Designing a minibinder against ribose 5-phosphate isomerase B

The target was bacterial ribose 5-phosphate isomerase B.

Target sequence: MKIALGADFYGFELKEALKQHLLKKGIEVEDLGISDRTATTPYYETATVVAQRVGKQQAERGILVCGTGMGMAIIANKHPGVYAAVCENPNAAEKSRSINNSNILTLGGFITSPESALEIVDTWLKTEFTQGWEPSIQEWLQNSMHDIADLEKQQFGKE

Starting minibinder: SVAKKAAGFRAPDAFLQREIRRIREEKRAVGGPDIYLDSHERQMERILEATREVLARLEAELAQ

Computed backbone of the complex, before any changes:
Amino acid sequence: MKIALGADFYGFELKEALKQHLLKKGIEVEDLGISDRTATTPYYETATVVAQRVGKQQAERGILVCGTGMGMAIIANKHPGVYAAVCENPNAAEKSRSINNSNILTLGGFITSPESALEIVDTWLKTEFTQGWEPSIQEWLQNSMHDIADLEKQQFGKE
Amino acid sequence: SVAKKAAGFRAPDAFLQREIRRIREEKRAVGGPDIYLDSHERQMERILEATREVLARLEAELAQ
């Protein structure tokens, strides 16, 4: 699994803690910035670079960190093929994977402690789409992704 | 402009100080060690330090 990482100024410290955690787990990481704790690259530039990697399937998943995580999700979700979710606890991370097939996790340095973030990320990484649902619900969830892809084409399509 | 960037970092300083104070109050209410609150306080302190460092750099540029 290859994960694209990004943060703005407010998310830098948390991103670095997550990067070390992922590397210890043997996960391939592409760190797309920022790389200096005082860099002023705005969150929407970093979000765009990571979202493009994930949306073009150049990375399997992404993790984005800003002050609240919400701006990261907003910008990432403007990219086709991206399903970004702000997750403030492990249950949200589990549901974002098992129900919504999230491929970008977002976190906020103002909201989430490093210790909580490790638990959230571990839950998000281990949870598969449709995991834990009854077979009829699993089928409905899988079919819903086709409808969502069609909606994406309608909203982001040419013309 | 350097002036607009500096203004953009002054407001976060006050916000970050308020949030750190709230975490410290929560720690007092817990009344003992709490790894989640301790690490979050430290993270917010590092963010505040970085904010002040950037602001000092920008203000030095303005003084030139």
């Amino acid at each position: 699994m290859k994960i694209a990482l990004g943060a703005d100024f407010y998310g830098f410290e948390l991103k670095e803690a997550l990067k070390q955690h992922l590397l210890k787990k043997g996960i391939e990481v592409e760190d797309l910035g920022i790389s200096d704790r005082t860099a002023t690259t705005p969150y929407y530039e970093t979000a765009t670079v990571v979202a493009q990697r994930v949306g073009k399937q150049q990375a399997e998943r992404g993790i984005l960190v800003c002050g609240t995580g919400m701006g990261m999700a907003i910008i990432a979700n403007k990219h086709p093929g991206v399903y970004a979710a702000v997750c403030e606890n492990p249950n949200a991370a589990e549901k974002s994977r098992s129900i919504n097939n999230s491929n970008i996790l977002t976190l906020g340095g103002f909201i989430t402690s490093p210790e909580s973030a490790l638990e959230i990320v571990d839950t998000w990484l281990k949870t598969e789409f449709t995991q834990g649902w009854e077979p009829s619900i699993q089928e409905w969830l899988q079919n819903s992704m086709h409808d969502i892809a069609d909606l994406e084409k309608q909203q982001f399509g040419k013309e | 402009s350097v002036a607009k960037k500096a203004a953009g970092f002054r407001a976060p300083d006050a916000f970050l100080q308020r949030e750190i104070r709230r975490i410290r109050e929560e720690k007092r209410a817990v009344g003992g060690p709490d790894i989640y609150l301790d690490s979050h306080e430290r993270q917010m302190e590092r963010i505040l330090e970085a904010t002040r460092e950037v602001l000092a750099r920008l203000e030095a540029e303005l003084a030139q």

Nothing here was measured: the structures were computed, and each effect on binding was a prediction drawn from how the modelled interface was rated.

Trial 1 combined L16D, A50M and E53G, and the variant was predicted to bind far less strongly than the starting design, which remained the parent. In that design, the binder's Leu16 on helix 1 lay against target Phe110. On helix 2, Ala50 touched target Phe9 and Arg37, and Glu53 formed a salt bridge with that arginine. The variant could not be placed reliably on the target, so its contacts were unknown. A charge beside an aromatic ring and a lost salt bridge were both plausible costs, but neither was isolated.

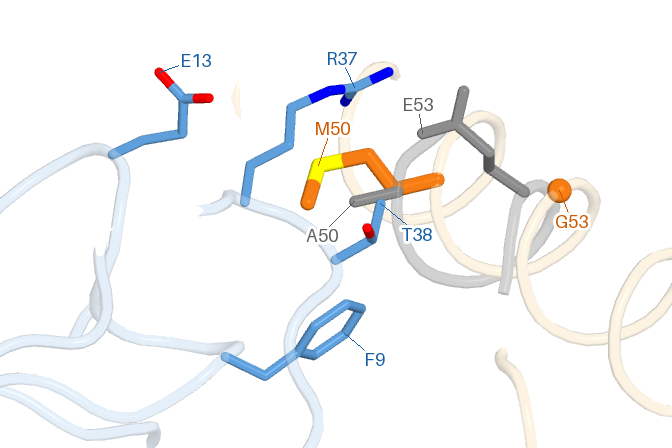
A50M and E53G laid onto the parent's pose, with old side chains in gray, new ones in orange, and target Phe9, Glu13, Arg37 and Thr38 in blue. Dashes in these pictures mark polar contacts in a single prediction; some don't hold up in repeat predictions, and the text doesn't count them.

When trial 2 introduced L16Y, Q43V and V54A into the parent, predicted binding was weakened, and the set was dropped. Besides altering the contact with target Phe110, it removed the binder's Gln43, which hydrogen-bonded to the backbone of target Gly109 and Thr112, and shortened Val54, which rested on target Phe9 and Thr38. No dependable pose emerged to show which change mattered.

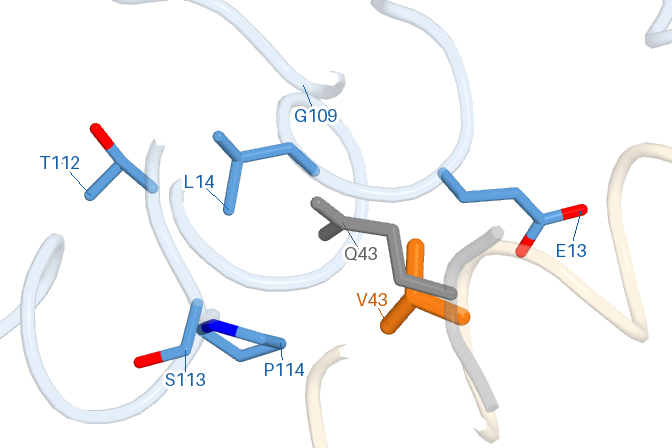
Q43V near target Glu13, Leu14, Gly109, Thr112 and Pro114.

Following P12M in trial 3, modelled binding was enhanced. Pro12, on the binder's first helix, had touched only target Tyr10, whereas methionine kept that contact and also reached target Phe110. Its longer, flexible, nonpolar side chain probably suited the space between these aromatic rings. This variant became the parent.

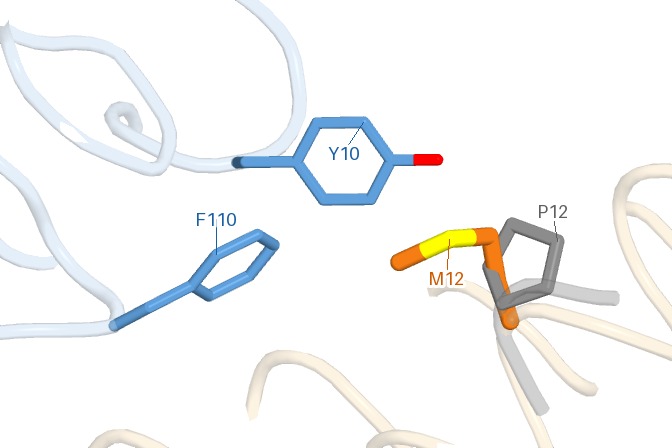
P12M with target Tyr10 and Phe110.

The F15Y, H40Q and Q43L variant of trial 4 was expected to bind less strongly than the new parent and was set aside. On the binder, Tyr15 met target Phe110 as phenylalanine had. His40 had hydrogen-bonded to the backbone of target Gly109 and Phe110 and nestled against Ile111, Thr112 and Ser113 in the same loop, but glutamine retained only the Ser113 contact. Leu43 gave up backbone hydrogen bonds for wider packing. The looser hold on the loop was a possible cause, although this trial alone could not separate the substitutions.

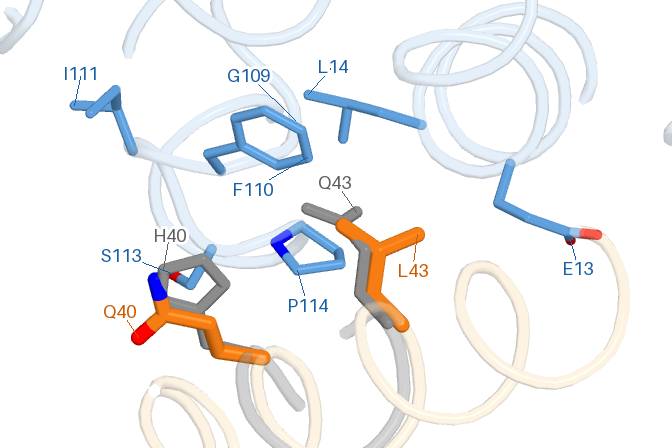
Q43L and H40Q among target Glu13, Leu14, Gly109, Phe110, Ser113 and Pro114.

When Q43L was introduced by itself in trial 5, computed binding improved, and the substitution was carried forward. The binder's Gln43 had touched target Leu14 and Pro114 while hydrogen-bonding to the backbone of Gly109 and Thr112. Leucine lost those bonds but fitted against target Glu13, Leu14, Gly109 and Pro114, suggesting that snug nonpolar packing was worth more here. It also pointed to F15Y, H40Q or both as the source of the loss in trial 4.

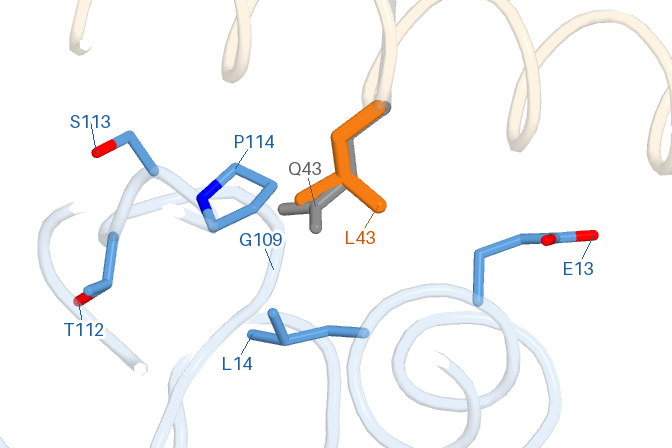
Q43L with target Glu13, Leu14, Gly109, Thr112 and Pro114.

After E49D in trial 6, predicted binding was essentially unaltered, and the parent was kept. Glu49 on the binder's second helix had formed a salt bridge with target Arg37, which the shorter aspartate only grazed. That bridge apparently contributed little, as is often true of charge pairs exposed to water.

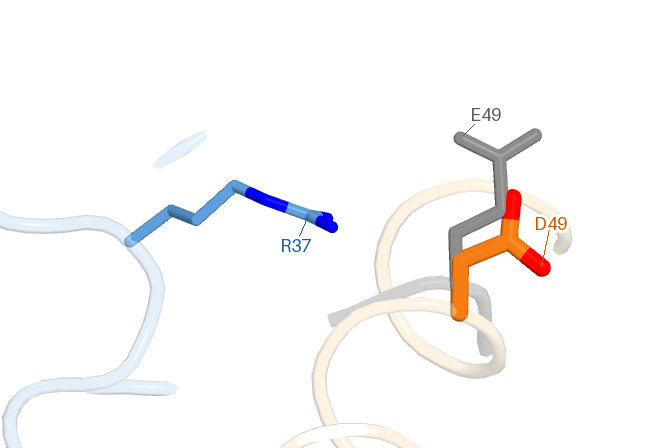
E49D beside target Arg37.

Trial 7 made R18D, E19K and A50K together, giving a variant predicted to bind more strongly, which became the parent. Binder position 18 had no lasting contact with the target before or after. Glu19 had none either, but Lys19 hydrogen-bonded to the backbone of target Phe110. Lys50 kept alanine's contacts with target Phe9 and Arg37, added hydrogen bonds to their backbones, and formed a salt bridge with target Glu13.

Elsewhere, the binder's Arg46 and Glu49 lost their salt bridges to target Glu13 and Arg37, respectively, and Leu43 parted from target Leu14. The new lysine contacts may have outweighed these losses, but the gain belonged to the substitutions as a group.

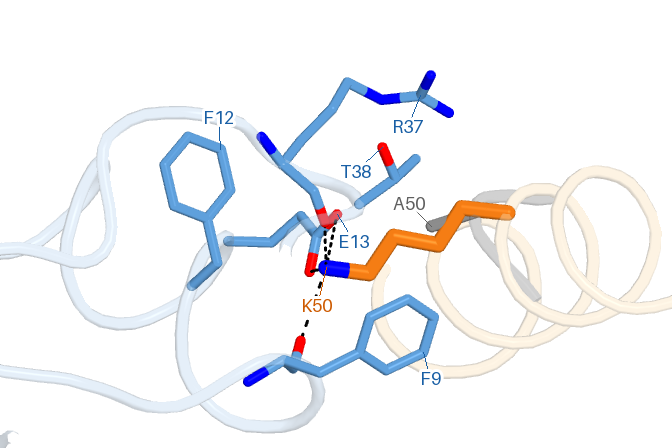
A50K among target Phe9, Phe12, Glu13, Arg37 and Thr38.

When F9K entered the parent in trial 8, modelled binding was greatly weakened, and the substitution was rejected. The binder's Phe9, on helix 1, had leaned against the target's own Phe9 and its Thr40. The lysine variant had no trustworthy pose, but the likely problem was the exchange of a broad hydrophobic ring for a charged chain next to an aromatic partner.

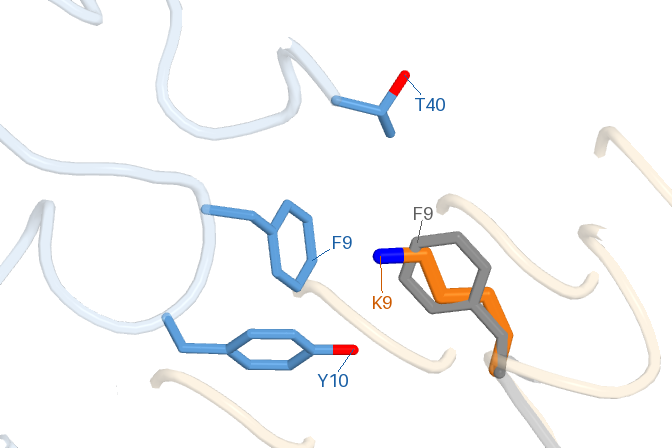
The binder's F9K laid onto the parent's pose, with target Phe9, Tyr10 and Thr40.

Following M44W in trial 9, computed binding was reduced, so methionine stayed. The binder's Met44, on helix 2, had sat against target Phe110. Tryptophan preserved that contact and added a hydrogen bond to the backbone of target Gly109. However, binder Lys19 lost its hydrogen bond to the target loop, and binder His40 traded contact with target Ile111 for Pro114. The bulky ring seemed to disturb nearby interactions more than its new bond could repay.

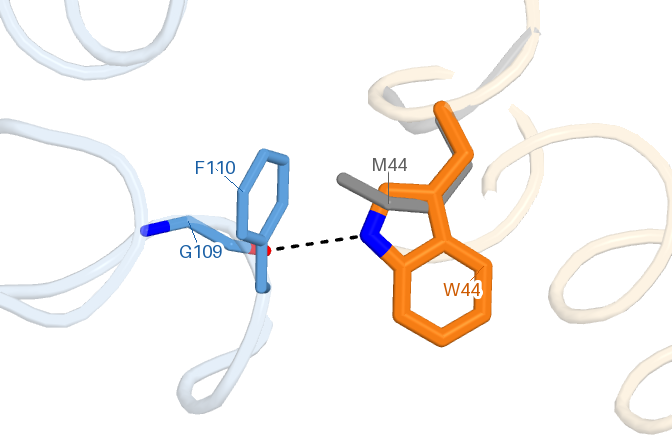
M44W next to target Gly109 and Phe110.

The R57M variant of trial 10 was expected to bind about as strongly as the parent and was not adopted. Arg57, toward the end of the binder's second helix, had only brushed target Thr38, and methionine found no consistent partner. The position appeared too peripheral for this change to matter.

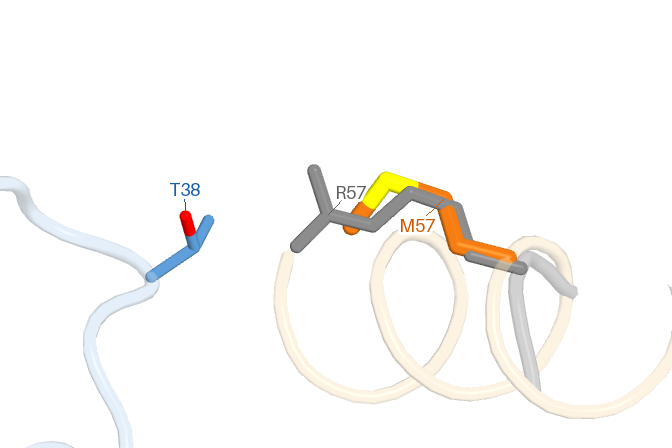
R57M and target Thr38.

When trial 11 brought in Y36K, L43R and K50Q, predicted binding fell sharply, and none was retained. The binder's Tyr36 had lain across target Glu115, Ser116 and Glu119, hydrogen-bonding to Glu119. Lysine made no stable contact there, despite a charge that might seem to suit the glutamates. Arg43 touched target Ser113 and Pro114, leaving Glu13 and Gly109. Gln50 still met target Phe9 and hydrogen-bonded to Glu13, but lacked lysine's salt bridge and backbone bonds.

The whole binder also shifted. Its Lys19, Ile35 and Ser39 lost contacts with target Phe110, Glu115 and Pro114, respectively, and gains at binder His40, Arg46 and Ile47 did not compensate. With so much moving, no single substitution could be blamed.

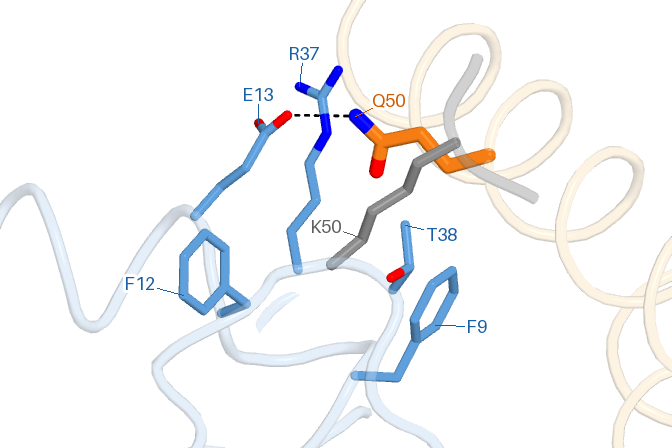
K50Q with target Phe9, Phe12, Glu13, Arg37 and Thr38.

Following I47E in trial 12, modelled binding was greatly reduced, and the parent stood. Ile47, on the binder's second helix, had pressed against target Tyr10. The variant could not be positioned with confidence, but glutamate would probably have had to shed water to occupy this aromatic patch, a heavy cost for a charged group.

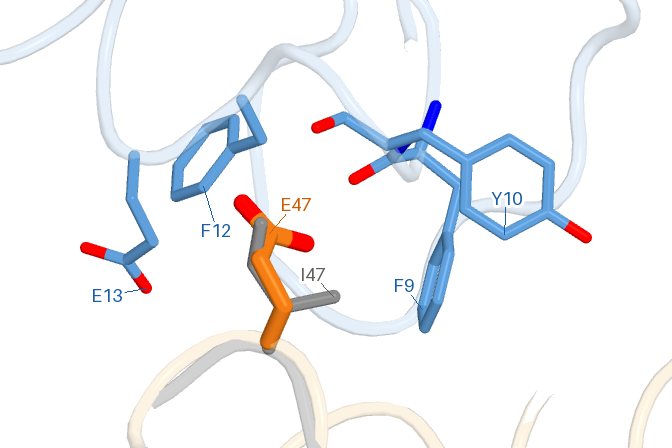
I47E near target Phe9, Tyr10, Phe12 and Glu13.

The L16K, I35T and R57Q variant of trial 13 was predicted to bind far less strongly and was discarded. In the parent, binder Leu16 met target Phe110, Ile35 met target Glu115, and Arg57 skimmed target Thr38. The variant gave no reliable pose. Since position 57 had tolerated methionine, the other two substitutions were likelier causes. Every trial that replaced Leu16 had fared worse, though always with other changes alongside.

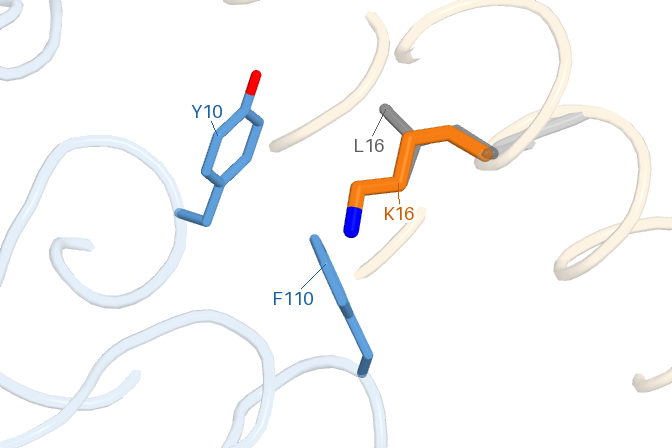
L16K laid onto the parent's pose, with target Tyr10 and Phe110.

When M44Y was introduced in trial 14, computed binding was severely weakened, and the parent was again kept. No convincing pose showed what became of the contact between binder position 44 and target Phe110. Together with the tryptophan result, this suggested that the site accommodated flexible methionine better than a rigid ring, though the contacts did not explain why tyrosine fared worse than tryptophan.

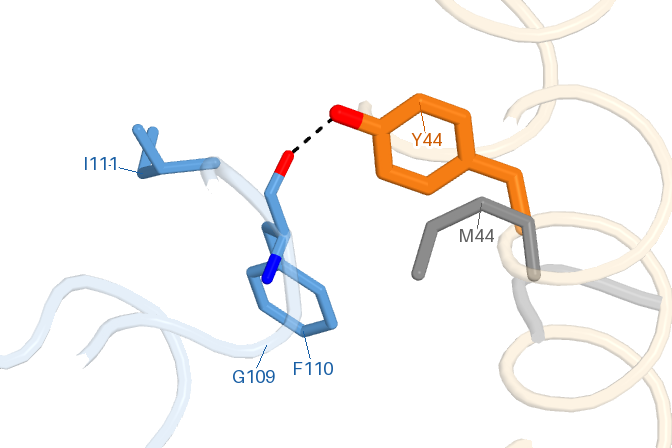
M44Y beside target Gly109, Phe110 and Ile111.

After F15D in trial 15, predicted binding dropped steeply, so phenylalanine was retained. The binder's Phe15 had joined Met12, Leu16 and Met44 in a nonpolar cluster around target Phe110. The variant's placement was too uncertain to read, but a small, charged aspartate would presumably have left a gap in that cluster and made a poor neighbor for the ring.

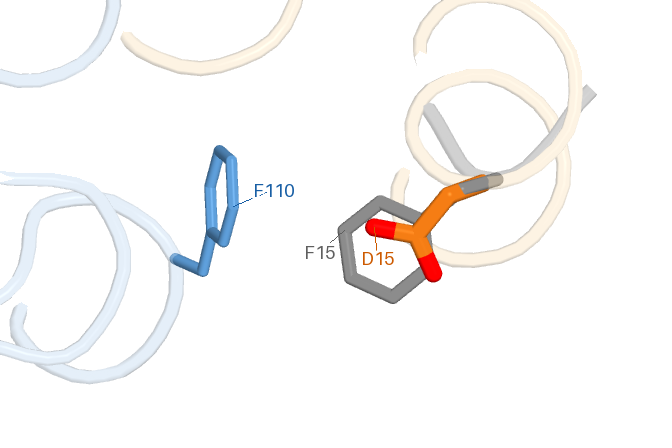
F15D laid onto the parent's pose, with target Phe110.

The E53I variant of trial 16 was expected to bind about as strongly as the parent and was not taken forward. The binder's Glu53 had formed a salt bridge with target Arg37, which isoleucine scarcely reached. Meanwhile, binder Glu49 regained its bridge to that arginine, and binder Arg46 gained a backbone hydrogen bond with it. These neighbors may have made up for the loss.

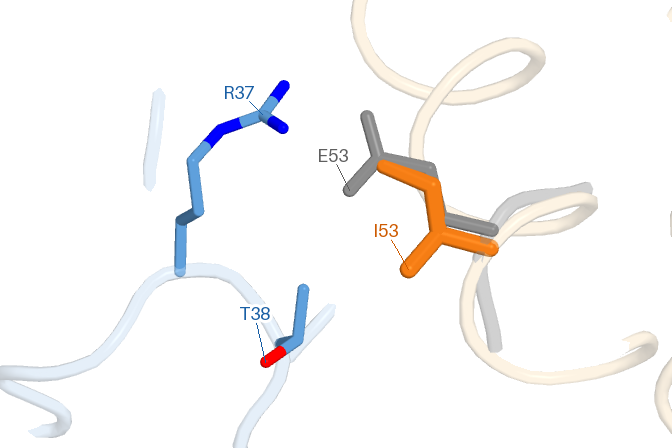
E53I with target Arg37 and Thr38.

When trial 17 introduced K50M, modelled binding was weakened, and lysine stayed. Methionine at binder position 50 lay against target Phe9, Glu13 and Arg37 and even reached Phe12, but it could form neither the salt bridge to Glu13 nor the backbone hydrogen bonds. Because the side chains are similar in size, the comparison suggested that lysine's charged tip was what made the difference.

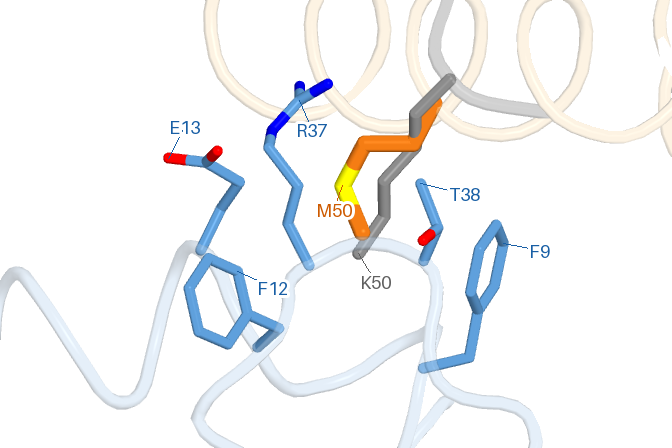
K50M among target Phe9, Phe12, Glu13, Arg37 and Thr38.

The best design overall came from trial 7 and carried P12M, R18D, E19K, Q43L and A50K. It was predicted to bind far better than the starting design, and its interface was modelled with confidence.

Final sequence: SVAKKAAGFRAMDAFLQDKIRRIREEKRAVGGPDIYLDSHERLMERILEKTREVLARLEAELAQ

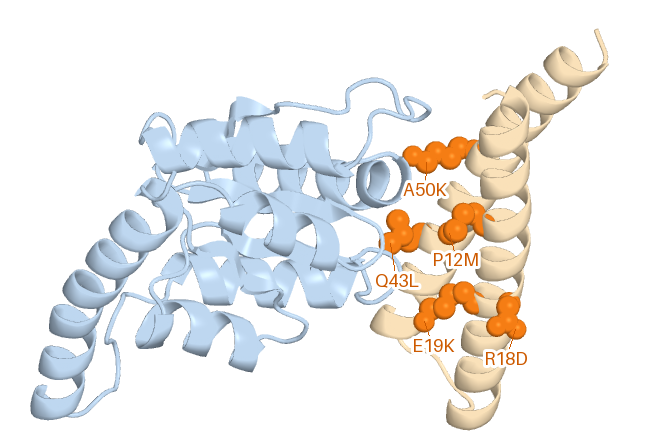
The final complex, with the target in pale blue, the binder in pale orange, and side chains that differ from the start as orange spheres.

Above all, the predictions favored a binder that covered the target's aromatic residues with nonpolar side chains. Binder Phe9 and Val54 met target Phe9, binder Met12 and Ile47 met target Tyr10, and binder Met12, Phe15, Leu16 and Met44 gathered around target Phe110. Single substitutions supported methionine over proline at position 12, leucine over glutamine at 43, and methionine over tryptophan or tyrosine at 44.

Around that core, the predictions favored well-placed polar groups, most clearly the binder's Lys50, which reached target Glu13 and the nearby backbone. Binder His40 and Lys19 bonded to the target loop at Gly109 and Phe110, and binder Tyr36 to target Glu119, although none was tested alone. Binder positions 49, 53 and 57 tolerated the single changes tried. The things to avoid were charges in place of the binder's hydrophobic residues at 9, 15, 47 and probably 16, bulky rings at 44, and the loss of the positive charge at 50.